# Reshaping a nanobody interface against a DUF4440 protein

The starting design is a 124-residue nanobody modelled against a DUF4440 domain-containing protein from unclassified Acidobacteriota.

Target sequence: MLTAKRAAVASTLLILGFITGLGARLPGQGKRDPTLEQLAREFAAAYTARDASKVAAFYADRAVVMPPDMPMVQGRENIEAYYLQGFAQSEGTLRLQPMESVIAGSSAYEAGTSSLVSVRGTGESAGKYVVVYERVRNEWKIVYDIFNNDPPVSR

Starting design: QVQLQQSGGGLVQAGGSLRLSCAASGRLSSKSAVGWFRQAPGKEREFVGGIVWSNGFTTYADSVRGRFTISRDDAKATVYLQMNSLKPEDTAVYYCATTPYEHVFRSSSYYDIWGQGTQVTVSS

Predicted structure:
């Protein structure tokens, strides 16, 4: 009987092909993806324009926002209400500085820093974020968004 | 421990008005919001509207927008729900509730202190 050991040379090659395919798509192709950077710029512009409906449209229908010091906000309708209420309570220019973004098939993530510069010139708040994207009908939509603030700058 | 006392409900004909009150037994935190919810027989409790205590921002469910108005009296620690152009579909037990966050949540699960409920009946 010839079936004992090395009859499966093709099986070995299939295993190596899988590993090689995975390694060819790992993060070595860049720290920031241009498509995700463009989305970050568009998000920041909508936020700065105080357009809660346009900001909410970046999110998937069942997305989750995780703001500091409060419970998670679940679903696009509630996320729109969250931004609408936030805009009534603050103002300024939002800037996002992506540090890293990665596309992995139908999923993606971006991590970076943020700042909100007051229009009245009363200061700048800084923070950091991670957003997770999912591809929905050929569009990248945010599915998770967590952020928090750095400590205020002392006088 | 704050308690909420509601008043102002009753029976009214369609097209009429009622004002509900929700009075807190003590001072509400500037980091709180008040929500109004309602529940009709056989239905789930649904969001009506709410107010952020610190800045007076209000938001409403689509079904009542333009007809209902929420206001507050800081000195009396009281929130009001003014209901105008009432419809039979507005018939429900109305509840006020507080949440210890500066945000009006639409889900009742975020509210930890509840008023006792006030019946509103709108006859055709």
């Amino acid at each position: 009987m010839l079936t004992a050991k090395r009859a499966a040379v093709a099986s070995t090659l299939l295993i190596l092909g899988f590993i090689t395919g995975l390694g060819a798509r790992l993060p070595g192709q860049g720290k920031r993806d241009p498509t995700l950077e463009q989305l970050a710029r568009e998000f920041a512009a909508a936020y700065t324009a105080r357009d809660a409906s346009k900001v909410a449209a970046f999110y998937a229908d069942r997305a989750v926002v995780m703001p500091p010091d409060m419970p998670m906000v679940q679903g696009r309708e509630n996320i729109e209400a969250y931004y609408l209420q936030g805009f009534a309570q603050s103002e300024g220019t939002l800037r996002l500085q992506p540090m890293e973004s990665v596309i992995a098939g139908s999923s993606a993530y971006e991590a970076g820093t943020s700042s909100l510069v007051s229009v009245r010139g009363t200061g700048e708040s800084a923070g950091k974020y991670v957003v997770v994207y999912e591809r929905v009908r050929n569009e990248w939509k945010i599915v998770y968004d967590i952020f928090n603030n750095d400590p205020p700058v002392s006088r | 421990q704050v308690q909420l006392q509601q008043s102002g409900g009753g029976l009214v004909q369609a097209g009429g008005s009622l004002r509900l009150s929700c009075a807190a037994s003590g001072r509400l935190s500037s980091k709180s919001a008040v929500g109004w919810f309602r529940q009709a027989p056989g239905k789930e409790r649904e969001f009506v509207g709410g107010i952020v205590w610190s800045n007076g921002f209000t938001t409403y469910a689509d079904s009542v927008r333009g007809r209902f108005t929420i206001s507050r009296d800081d000195a009396k620690a009281t929130v009001y729900l003014q209901m105008n152009s009432l419809k039979p579909e507005d018939t429900a037990v109305y509840y006020c509730a507080t949440t210890p966050y500066e945000h009006v949540f639409r889900s009742s699960s975020y509210y930890d202190i509840w008023g006792q409920g006030t019946q509103v009946t709108v006859s055709s």

Residues are numbered sequentially along each chain, not by an antibody scheme. In the binder's CDR3 loop, Tyr101 and Phe105 rest on target loop residues Met70 and Pro71, while Tyr110 touches Pro71 and hydrogen-bonds to the target's Met72 backbone. Binder His103 lies against target Met70, Tyr82 and Gln85, and both it and the neighboring Val104 backbone hydrogen-bond to Gln85. From CDR2, Asn55 meets a target helix at Gln89, and Phe57 at Gln85 and Ala88.

All structures and binding outcomes here are predictions, with no affinity measurements behind them.

## 1. F57Y/Y101W

The calculation disfavors F57Y/Y101W relative to the starting design. One mutation adds a hydroxyl to the ring facing target Gln85 and Ala88, and the other enlarges the ring over Met70 and Pro71. The candidate has no reliable pose, so its contacts cannot explain the loss.

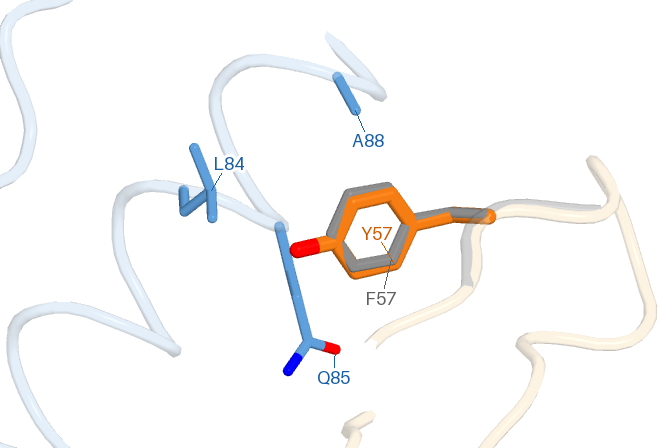
F57Y is overlaid on the earlier pose, with the old side chain gray, the new one orange and target Leu84, Gln85 and Ala88 blue. The close-ups each come from a single predicted structure, whose polar contacts are dashed; the text counts only contacts that most of the models share.

## 2. E102K/H103K

Predicted binding is reduced by E102K/H103K. Binder Glu102 only grazes target Gln89, whereas His103 supplies packing and a hydrogen bond. A charged lysine may sit poorly beside target Met70 and Tyr82, although no dependable pose emerges and the charge reversal at 102 could also contribute.

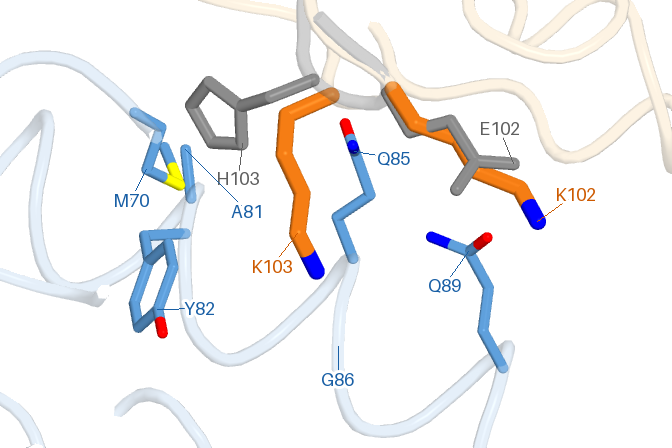
E102K/H103K is shown with target Met70, Tyr82, Gln85 and Gln89.

## 3. R106Y/Y110L

R106Y/Y110L is expected to hurt greatly. Binder Arg106 has little contact with target Asn78 and Ala81, but Tyr110 engages the target loop. A leucine side chain cannot hydrogen-bond to the Met72 backbone there, which may be why this candidate cannot be placed with confidence.

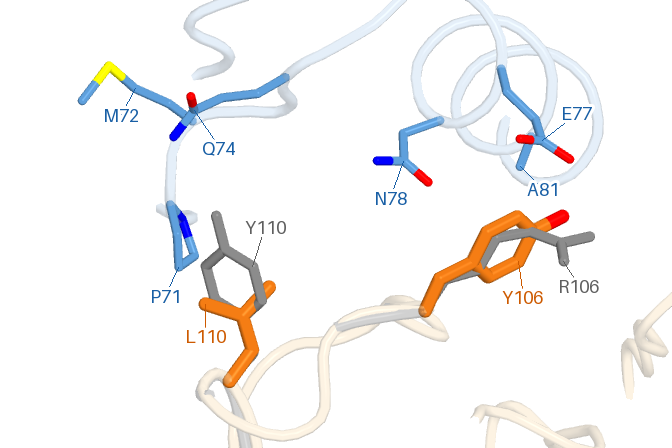
R106Y/Y110L is overlaid on the earlier pose near target Pro71, Met72, Asn78 and Ala81.

## 4. F57Y/H103V

F57Y/H103V is favored by the calculation and becomes the running best. Binder Val103 keeps histidine's packing against target Tyr82 and Gln85 but gives up the Met70 contact and the hydrogen bond. Binder Tyr57 lies on target Leu84 and Gln85.

Elsewhere, binder Phe105 trades target Pro71 for Val73, and Tyr101 leaves Met70. New hydrogen bonds join binder Ser107 to target Asn78 and binder Tyr110 to the target's Gln74 backbone. A compact valine may let CDR3 settle differently, but the credit belongs to the pair.

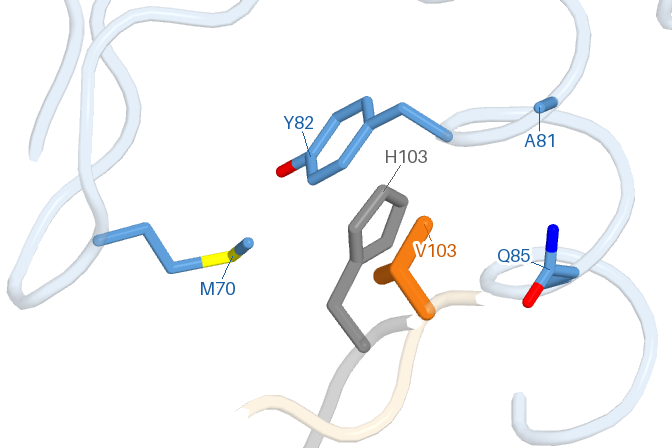
H103V is shown among target Met70, Ala81, Tyr82 and Gln85.

## 5. F105W/S107H

With F105W/S107H, predicted binding falls sharply. In the running best, Phe105 nestles against target Met70, Val73 and Asn78, while Ser107 hydrogen-bonds to that same asparagine. Both replacements are larger and may crowd this patch, though there is no trustworthy pose to confirm it.

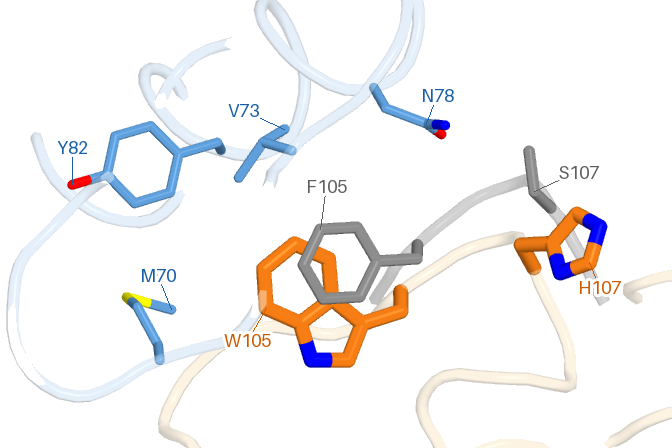
F105W/S107H appears beside target Met70, Val73, Asn78 and Tyr82.

## 6. Y57M/Y110F

The calculation strongly disfavors Y57M/Y110F and finds no convincing pose. Methionine replaces the ring lying on target Leu84 and Gln85. Phenylalanine keeps a ring at binder position 110 but lacks the hydroxyl that presumably bonds to the target backbone at Met72 and Gln74. Either loss could matter.

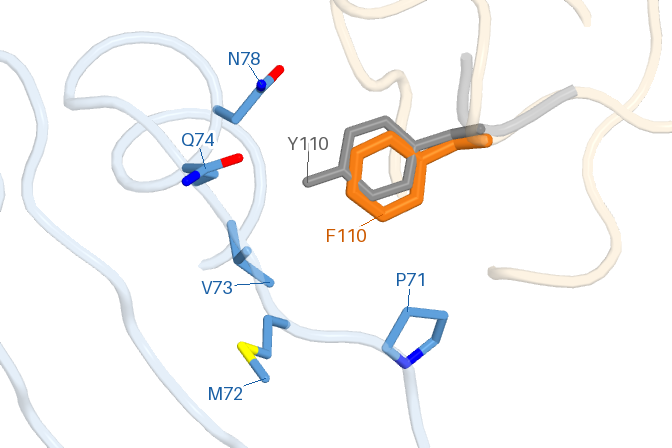
Y110F is shown with target Pro71, Met72 and Gln74.

## 7. F105I/Y110E

F105I/Y110E greatly reduces predicted binding, leaving the pose uncertain. The binder loses the rings that cover target Met70, Pro71 and Val73. Isoleucine offers less surface than phenylalanine, and charged glutamate cannot donate a hydrogen bond as tyrosine does, so both may loosen the hold on this loop.

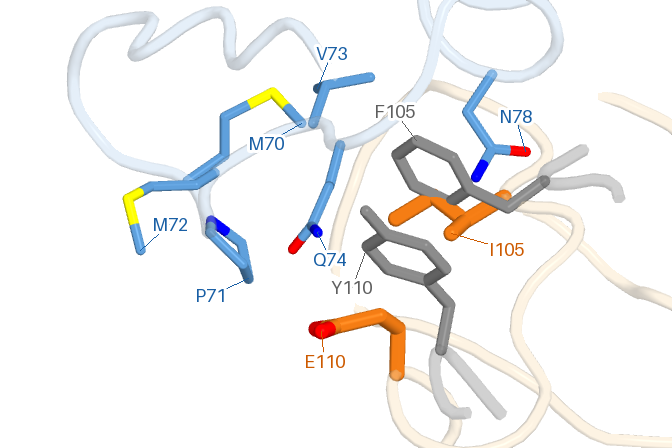
F105I/Y110E appears with target Met70 through Gln74 and Asn78.

## 8. Y101W

Predicted binding is essentially unchanged by Y101W, and the running best keeps its tyrosine. That residue touches target Pro71, while the larger tryptophan reaches Met70 as well. The site evidently has room for an indole ring, but the added contact brings no clear benefit.

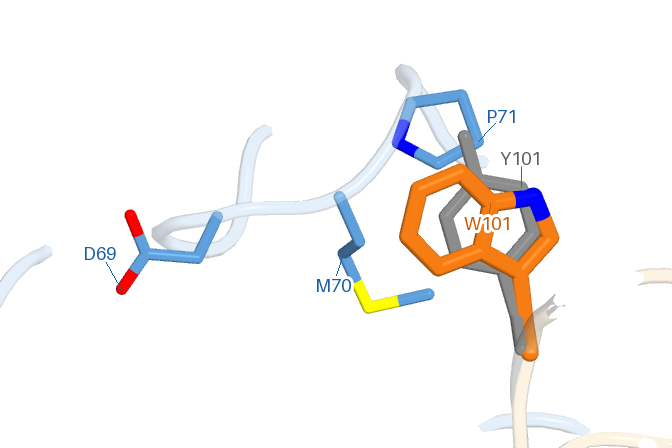
Y101W is shown beside target Asp69, Met70 and Pro71.

## 9. V103T

V103T is expected to hurt. Threonine has nearly the shape of valine but swaps a methyl group for a hydroxyl where the binder meets target Tyr82 and Gln85. Although the new pose is unresolved, this single mutation suggests that the site prefers a small side chain to be nonpolar.

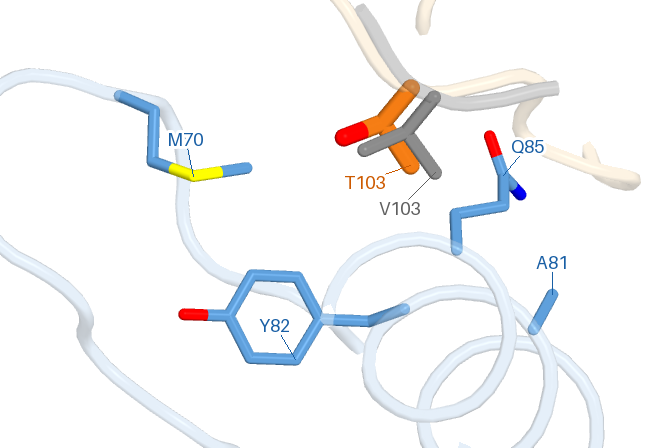
V103T appears among target Met70, Ala81, Tyr82 and Gln85.

## 10. S107T

S107T greatly improves predicted binding and is carried forward. Like serine, binder Thr107 hydrogen-bonds to target Asn78, and now its backbone does so too. Meanwhile, the bond from the binder's Val104 backbone to target Gln85 disappears. Threonine's branched side chain restricts local motion and may hold the loop in a shape that suits Asn78.

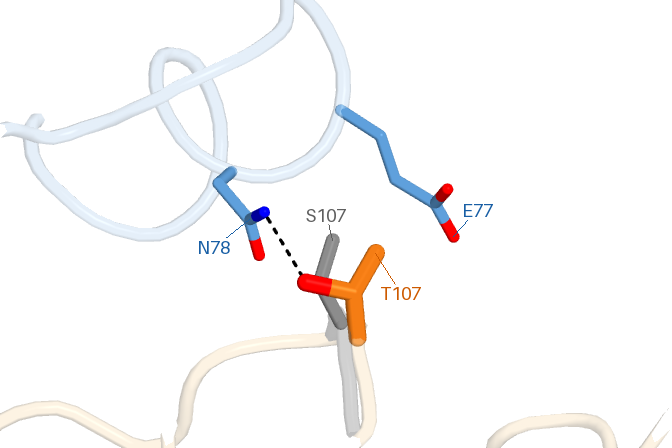
S107T is shown near target Glu77 and Asn78, with the old binder overlaid on the new pose.

## 11. Y57N/Y110V

Y57N/Y110V is heavily disfavored. In the running best, Tyr57 covers target Gln85 and Ala88, while Tyr110 rests on target Pro71 and Asn78 and bonds to the Met72 and Gln74 backbone. The shorter replacements probably cannot span these distances, and no credible pose results.

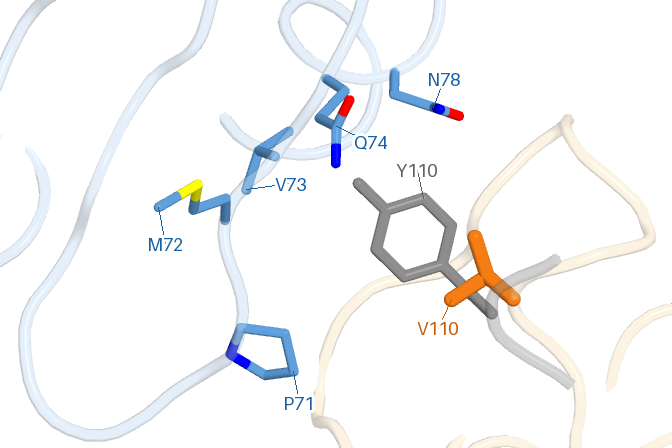
Y110V appears with target Pro71, Met72, Gln74 and Asn78.

## 12. R106I

The calculation disfavors R106I. Both arginine and isoleucine lie against target Glu77 and hydrogen-bond through their backbone to Asn78, and binder Tyr101 even regains target Met70. These contacts do not explain the decline.

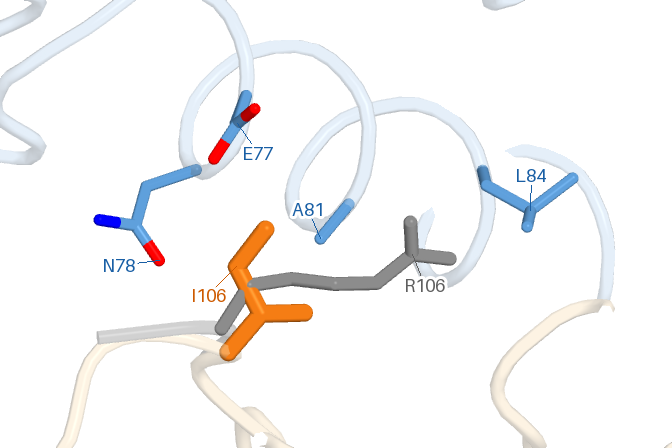
R106I is shown beside target Glu77, Asn78, Ala81 and Leu84.

## 13. V103R/R106G

Predicted binding drops steeply with V103R/R106G. A long, charged arginine replaces the valine now packed against target Ala81 and Tyr82. Glycine removes the side chain touching target Glu77 and makes the backbone more flexible. Either change could account for the lack of a well-defined pose.

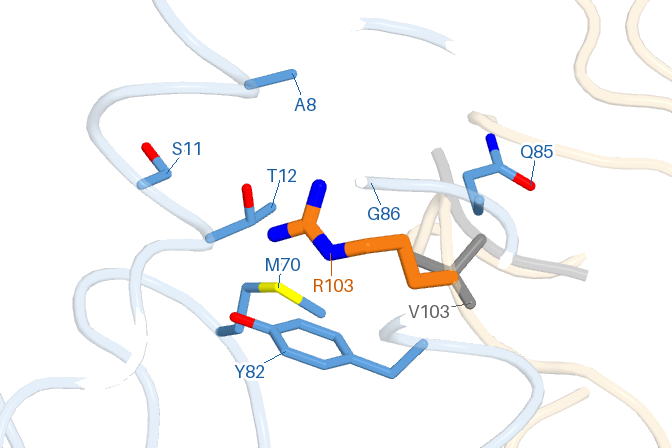
V103R is overlaid on the earlier pose near target Met70, Tyr82 and Gln85.

## 14. Y57R/V103R

Y57R/V103R is expected to hurt severely, and its placement is unreliable. Positive charges replace the ring on target Gln85 and Ala88 and the valine on Ala81 and Tyr82. None of these target residues offers a countercharge, so burying either arginine is probably costly.

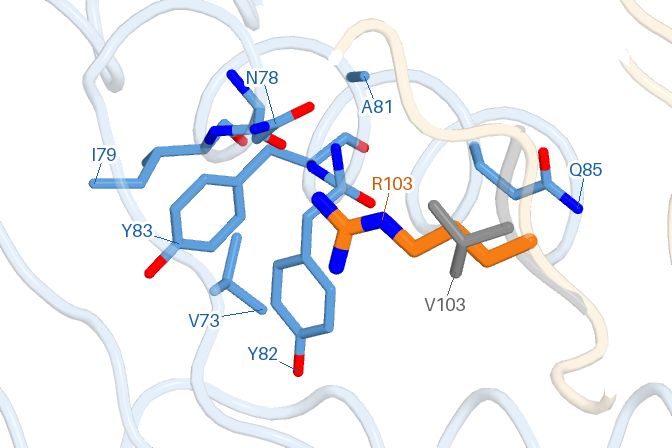
V103R is laid onto the earlier pose beside target Asn78, Ala81, Tyr82 and Gln85.

## 15. Y101W/R106V

Predicted binding improves with Y101W/R106V, which becomes the running best. Binder Trp101 spans target Met70 and Pro71, where tyrosine touches only the proline. Binder Val106 keeps the contact with target Glu77 and the backbone bond to Asn78, and adds packing on Asn78. The binder's Val104 backbone also regains its bond to target Gln85.

Y101W alone is neutral in candidate 8, which hints at a role for valine, but the background differs and the mutations may cooperate.

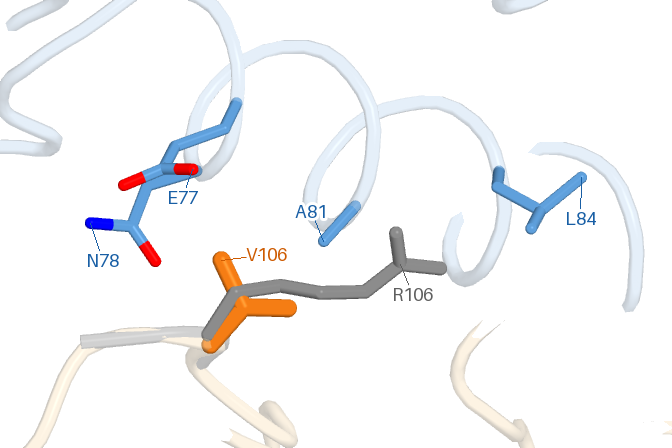
R106V appears beside target Glu77, Asn78, Ala81 and Leu84.

## 16. T99I/V104I

T99I/V104I is expected to help, and both mutations are kept. Binder position 99 makes no lasting target contact before or after, and Ile104 retains the backbone bond to target Gln85. Binder Val103, however, gains contact with target Met70. The isoleucines may act indirectly, by adjusting how CDR3 packs within the nanobody.

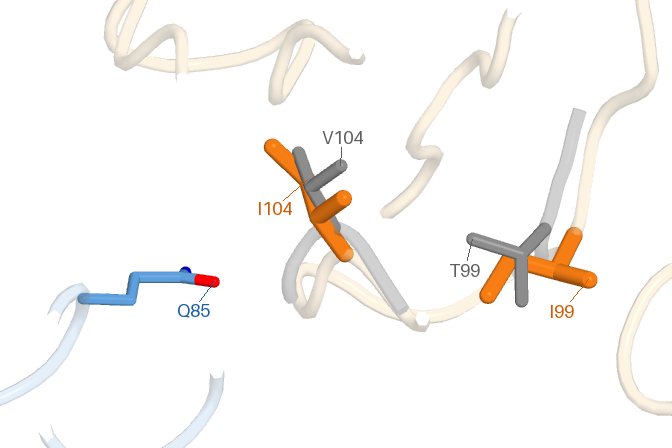
T99I/V104I is shown with target Gln85.

## 17. V103K/V106T

V103K/V106T is strongly disfavored and yields no secure pose. Lysine brings charge to the position touching target Met70, while threonine adds a hydroxyl where valine rests on target Glu77 and Asn78. The result fits a preference for nonpolar side chains at 103, without separating the two effects.

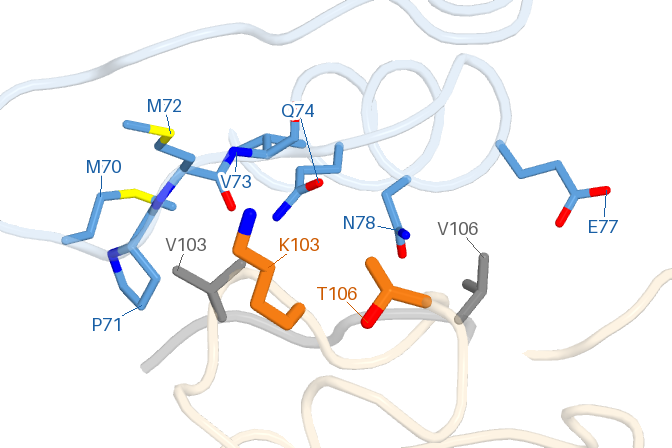
V103K/V106T is overlaid on the earlier pose near target Met70, Glu77 and Asn78.

## The final design and what the target wants

Candidate 16 is the best overall, with predicted binding far better than at the start and a confidently modelled interface. It carries F57Y/T99I/Y101W/H103V/V104I/R106V/S107T.

Final sequence: QVQLQQSGGGLVQAGGSLRLSCAASGRLSSKSAVGWFRQAPGKEREFVGGIVWSNGYTTYADSVRGRFTISRDDAKATVYLQMNSLKPEDTAVYYCATIPWEVIFVTSSYYDIWGQGTQVTVSS

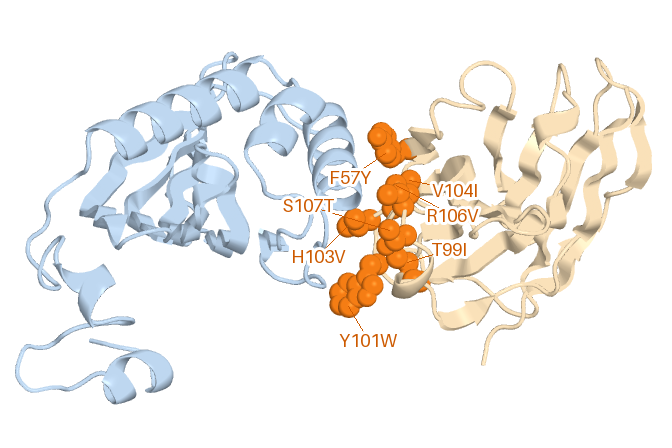
The final complex shows the target in pale blue, the binder in pale orange and the mutated side chains as orange spheres.

Along the target loop, the predictions favor aromatic binder residues: tryptophan or tyrosine at 101 over Pro71, Phe105 against Val73, and Tyr110 bonding to the Met72 and Gln74 backbone. Every candidate replacing Phe105 or Tyr110 is strongly disfavored, though each also carries a second mutation.

On the target's helical surface, the clearest preference is for binder Thr107, which hydrogen-bonds to Asn78. Beside it, valine at 106 is favored together with Trp101, while isoleucine alone loses to arginine, so hydrophobicity is an insufficient guide there. Target Gln85 bonds to the backbone of binder Glu102 and Ile104 and, with Ala88, supports binder Tyr57. Every favored candidate keeps a ring at 57.

At binder position 103, the predictions favor a compact, nonpolar valine. They argue against threonine there and, on the evidence of paired mutations, against lysine and arginine.